Researcher: A methionine on a helix of this bacterial HEPN domain protein lies amid the site covered by a 68-residue minibinder.

The target is: MADIKLVKEWFQYASNDLIIAQHAINDVYPKLLEIACYHCQQSAEKSLKGYLFFKDIEPPKKHDLRLLNSLCLELDKAFEVIRPYCADLTGYGVLTRYPNELDVDEAITKSVLDKAKQVYDFCLMKVSIVEIEMAEKENE

The starting binder is: SSLDELVSQLTSIVDSYGGDSESLKALKIALQQEYRAYQSAGSPEEKREAAKSILRIAREFIEALASQ

How do they meet?

Modeller: That methionine, target M125, touches binder L6, Q9 and L10 from helix 1 and I62 from helix 3. Nearby, the target offers nonpolar I129 and I132 and acidic D121 and E133. The structures are computed, so every effect on binding is a prediction, not a measurement.

Researcher: What does E5D do in binder helix 1?

Modeller: Predicted affinity holds about level. Glutamate only grazes target K8 and S128, and the shorter aspartate grazes just S128, so little seems at stake. E5 stays.

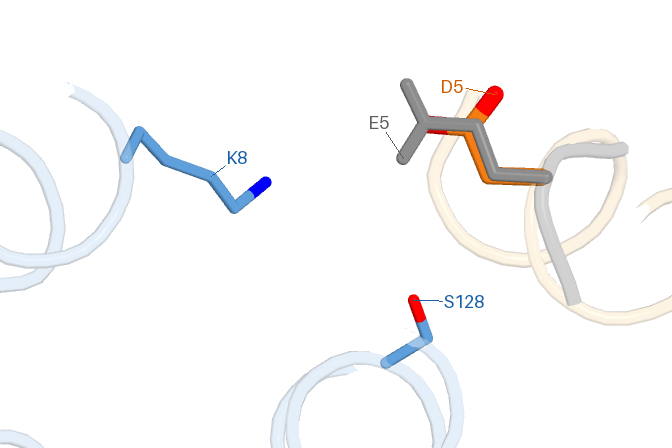
E5D near target K8 and S128, with the old side chain gray, the new one orange and target residues blue. Dashes in these pictures mark polar contacts in a single prediction; the text follows the consensus of the predictions, so the two can differ.

Researcher: And S12R, on the same helix?

Modeller: The modelled interaction gets stronger. Serine hydrogen-bonds to target D121, whereas arginine lies against it and forms a salt bridge. Pairing opposite charges probably explains the gain, and this becomes the best design so far.

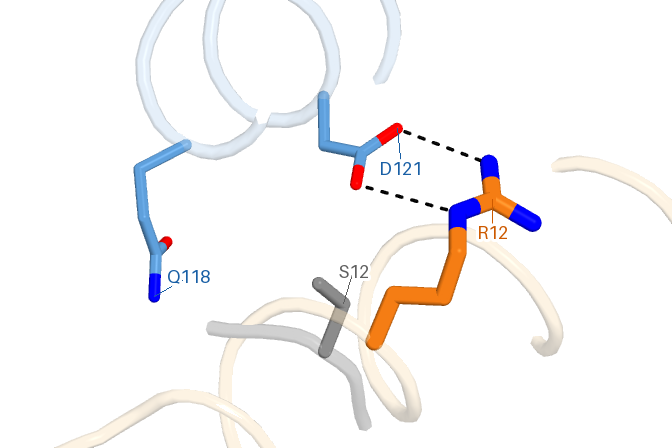
S12R beside target Q118 and D121.

Researcher: What about Y17R in a binder loop, with R59E in helix 3?

Modeller: Predicted affinity hardly moves. Position 17 trades a faint touch on target Q118 for a hydrogen bond to target Y85, while position 59 loses its salt bridge to target E133. These effects may cancel. Neither mutation is kept.

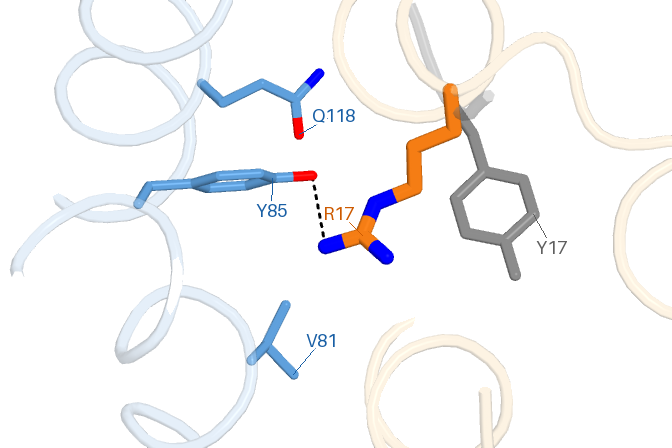
Y17R with target V81, Y85 and Q118.

Researcher: How does S2H, near the binder's N-terminus, fare with R12Y?

Modeller: Predicted affinity falls steeply, and both are discarded. S2 rests on target I132 and R12 pairs with target D121, but the variant cannot be placed reliably. Losing the salt bridge may contribute, though this trial isolates neither mutation.

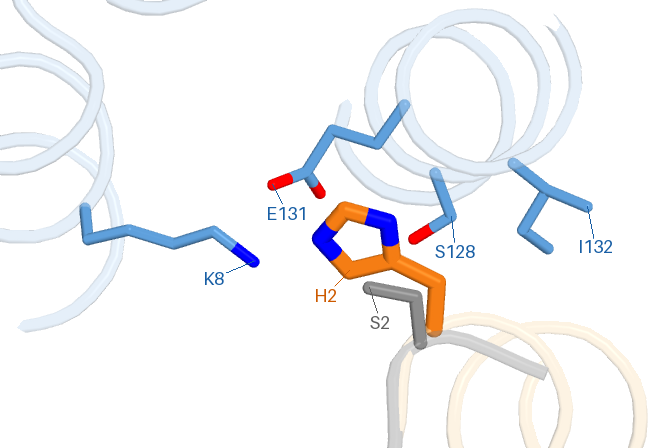
S2H laid onto the earlier design's pose, near target K8, S128, E131 and I132.

Researcher: What happens with A51T in binder helix 3?

Modeller: The modelled interaction gets much stronger. Alanine scarcely reaches target E136, while threonine settles against it. A slightly larger, partly polar side chain plausibly suits the space beside that glutamate. T51 is carried forward.

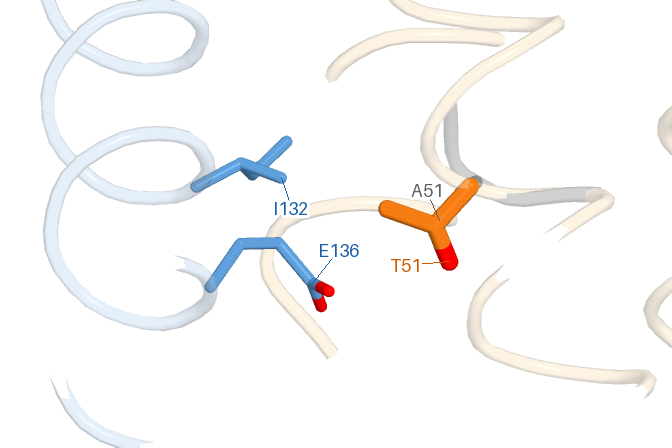
A51T beside target I132 and E136.

Researcher: And A66M, farther along that helix?

Modeller: Predicted affinity rises. Alanine just brushes target V81, but methionine reaches across target K77, A78 and V81, probably burying more nonpolar surface. M66 joins the best design so far.

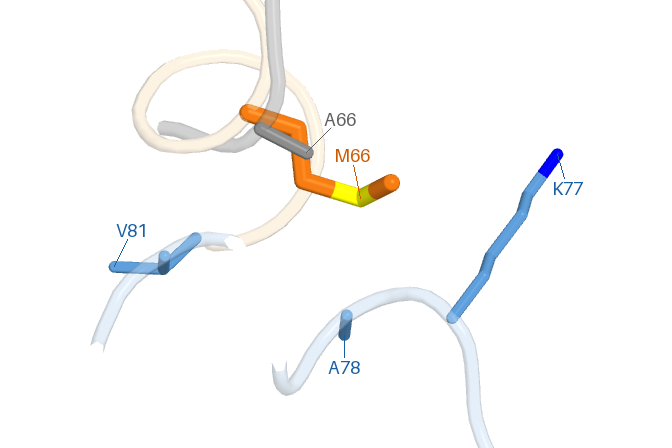
A66M with target K77, A78 and V81.

Researcher: What does I62S do, also in helix 3?

Modeller: It weakens the modelled interaction. Serine hydrogen-bonds to target K126 but gives up isoleucine's packing against target M125. The polar bond apparently cannot replace that hydrophobic contact, so I62 stays.

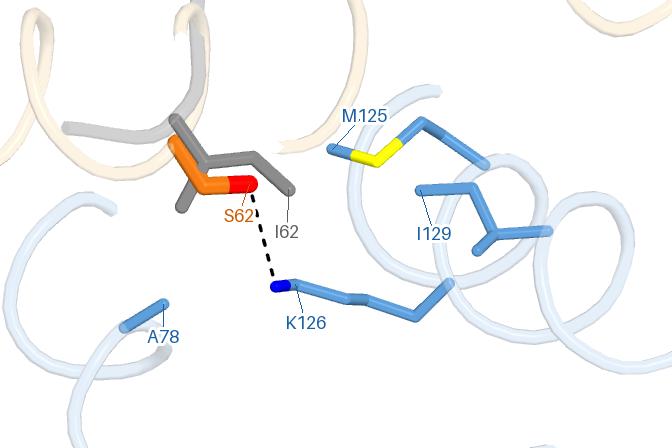
I62S among target A78, M125, K126 and I129.

Researcher: Suppose L3W in binder helix 1 comes with I62Q?

Modeller: Predicted affinity falls sharply. Position 3 moves from target I132 to A135 and E136, glutamine contacts target M125, K126 and I129, and the binder shifts. Tryptophan's bulk or glutamine's polarity could be responsible, and neither is retained.

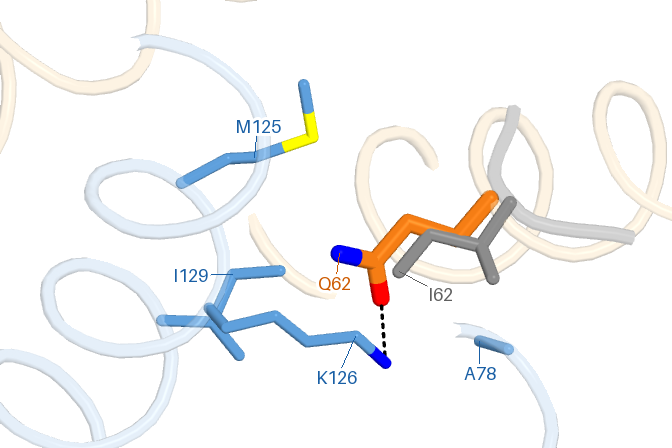
I62Q among target A78, M125, K126 and I129.

Researcher: How about Q9L in helix 1?

Modeller: The modelled interaction is about as strong as before. Leucine keeps contact with target L124 and M125 and adds D121, but loses glutamine's hydrogen bonds to target S128 and the M125 backbone. Binder E5 now bonds to S128, perhaps compensating. Q9 remains.

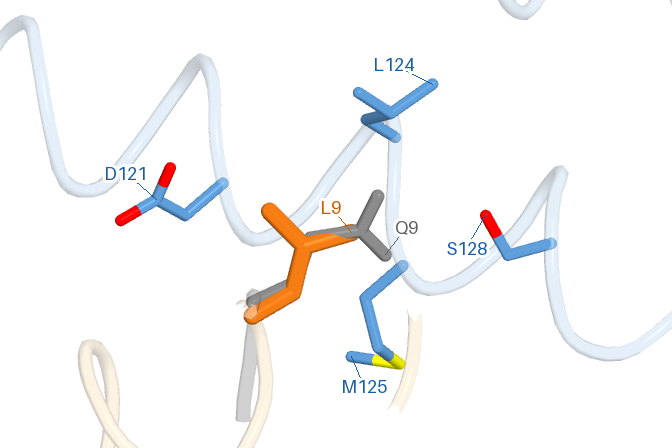
Q9L with target D121, L124, M125 and S128.

Researcher: And S2L, in the binder's opening loop?

Modeller: Predicted affinity is essentially unchanged. Leucine touches target I132, as serine does, and adds target E131, but binder L3 loses I132. That looks like an even exchange, and S2 stays.

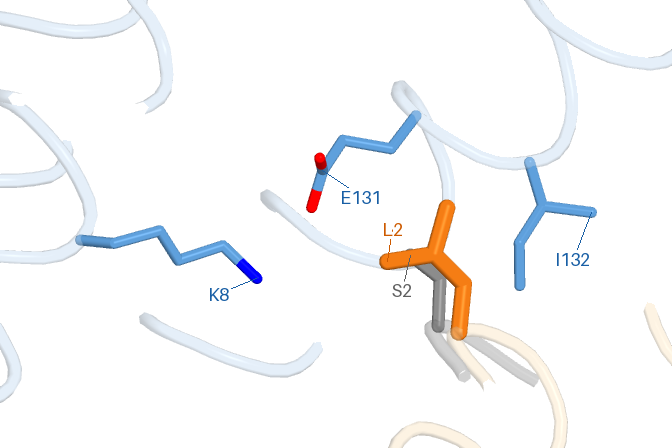
S2L near target K8, E131 and I132.

Researcher: What comes of L65F in helix 3?

Modeller: The modelled interaction gets much weaker. Both side chains lie against target V81, so the contacts don't explain it. The rigid aromatic ring may fit poorly here. L65 is kept.

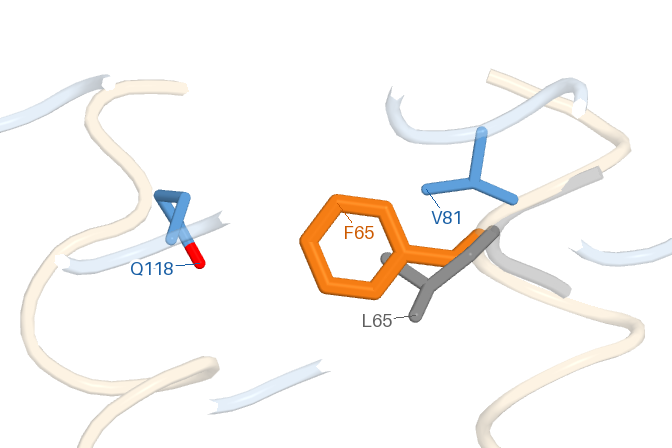
L65F beside target V81 and Q118.

Researcher: What about L3P with D15N, both in binder helix 1?

Modeller: Predicted affinity rises, and both enter the best design so far. Proline gives up leucine's contact with target I132, and position 15 has no lasting contact before or after. The binder shifts, bringing its L6 against target E131 and its L10 against target S128 and I129. Binder E5 loses a salt bridge to target K8 but escapes the like charge of E131. The benefit may come from this repositioning, and neither mutation can take sole credit.

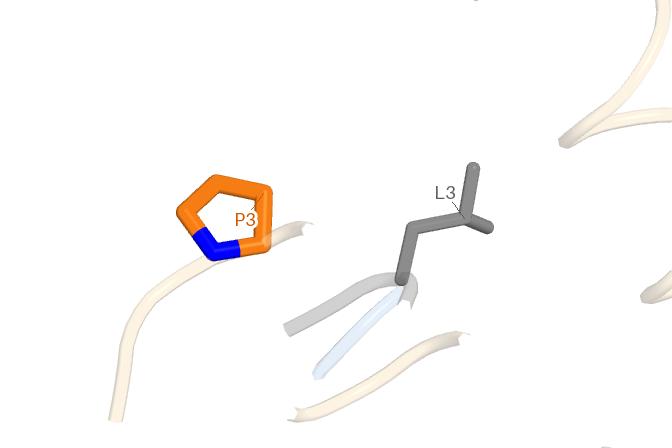
L3P with the old binder laid onto the new pose and no target residue close enough to draw.

Researcher: How do L6Q in helix 1 and Y17F in the loop do together?

Modeller: They leave predicted affinity about the same and are not kept. Glutamine retains target I132 but loses E131. Binder Y17 now lies against target Q118, D121, F122 and M125, and phenylalanine preserves that packing without the hydrogen bond to Q118. This suggests the ring matters more than its hydroxyl.

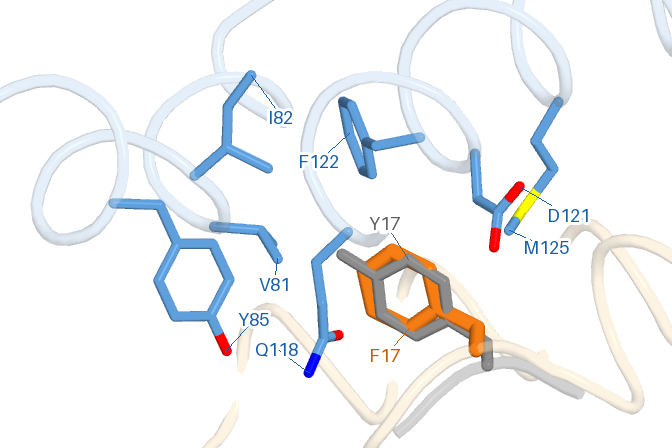
Y17F with target residues including Q118, D121, F122 and M125.

Researcher: And S1D at the binder's tip, with L10K in helix 1?

Modeller: There is a large fall in predicted affinity, so the pair is dropped. S1 only skims target K8, whereas L10 nestles among target M125, S128, I129 and I132. The variant has no dependable placement, perhaps because burying lysine's charge in that mostly nonpolar patch is costly.

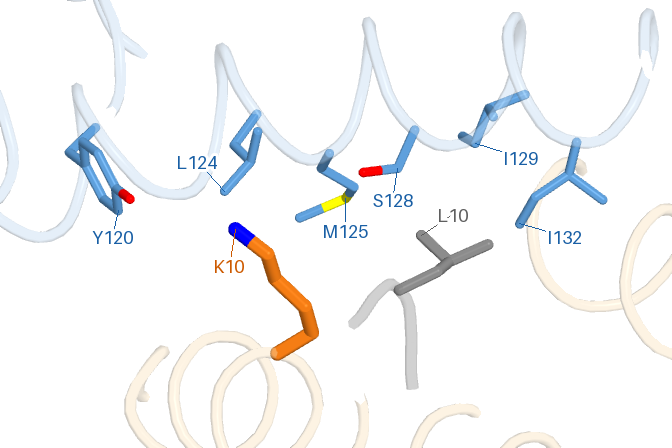
L10K laid onto the earlier design's pose, near target M125, S128, I129 and I132.

Researcher: What about V7I in helix 1 with I62D in helix 3?

Modeller: The modelled interaction becomes far weaker, and neither is kept. At position 7, a light touch on target I132 becomes fuller packing. Aspartate keeps contact with target M125 and forms a salt bridge to K126, but sits near the target's negative D76. Binder L10 and V14 also lose M125. Repulsion and charge burial are plausible causes, though the mutations are not separated.

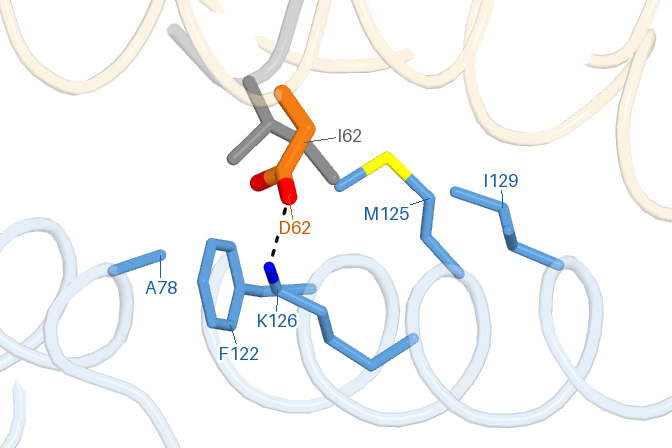
I62D among target A78, F122, M125, K126 and I129.

Researcher: What does S1D do alone?

Modeller: Predicted affinity stays roughly level, although a glancing contact with target K8 becomes a salt bridge. S1 remains. This points to L10K as the cause of the earlier pair's fall.

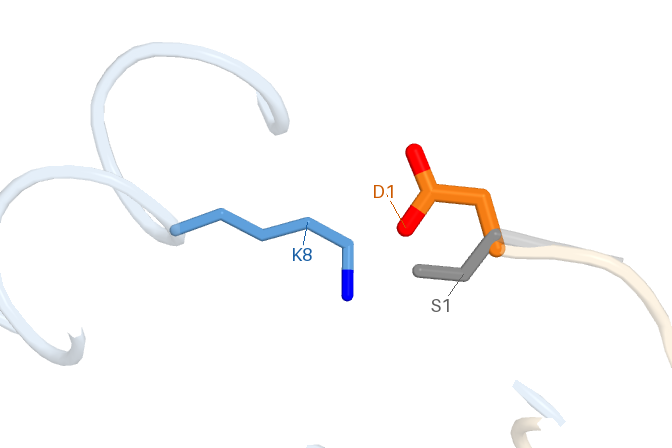
S1D beside target K8.

Researcher: Which design is best overall?

Modeller: The one carrying L3P, S12R, D15N, A51T and A66M, with a confidently modelled interface and predicted affinity far above the start.

Its sequence is: SSPDELVSQLTRIVNSYGGDSESLKALKIALQQEYRAYQSAGSPEEKREATKSILRIAREFIEALMSQ

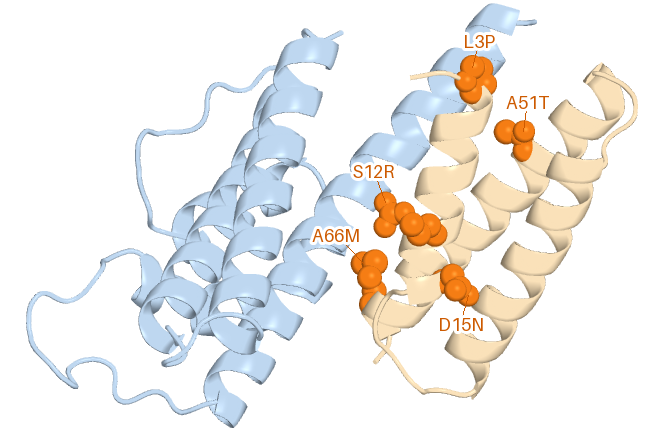
The final complex, with the target pale blue, the binder pale orange and side chains that differ from the start as orange spheres.

Researcher: So what does this target want from a binder?

Modeller: The predictions favor a hydrophobic centre. Binder L10, I13, V14, Y17, F61 and I62 surround target M125, while binder L6, L10, L55 and A58 cover the target's I129 and I132 patch. Around this, they favor arginine at binder position 12, introduced beside target D121, threonine at 51 against target E136, and methionine at 66 across target K77, A78 and V81. Binder R59 keeps its salt bridge to target E133, while P3 and N15 are supported only as a pair.

They disfavor polar or charged replacements at binder position 62, phenylalanine at 65 and, by inference, lysine at 10. An added hydrogen bond or salt bridge does not reliably raise predicted affinity, especially when it costs packing around target M125.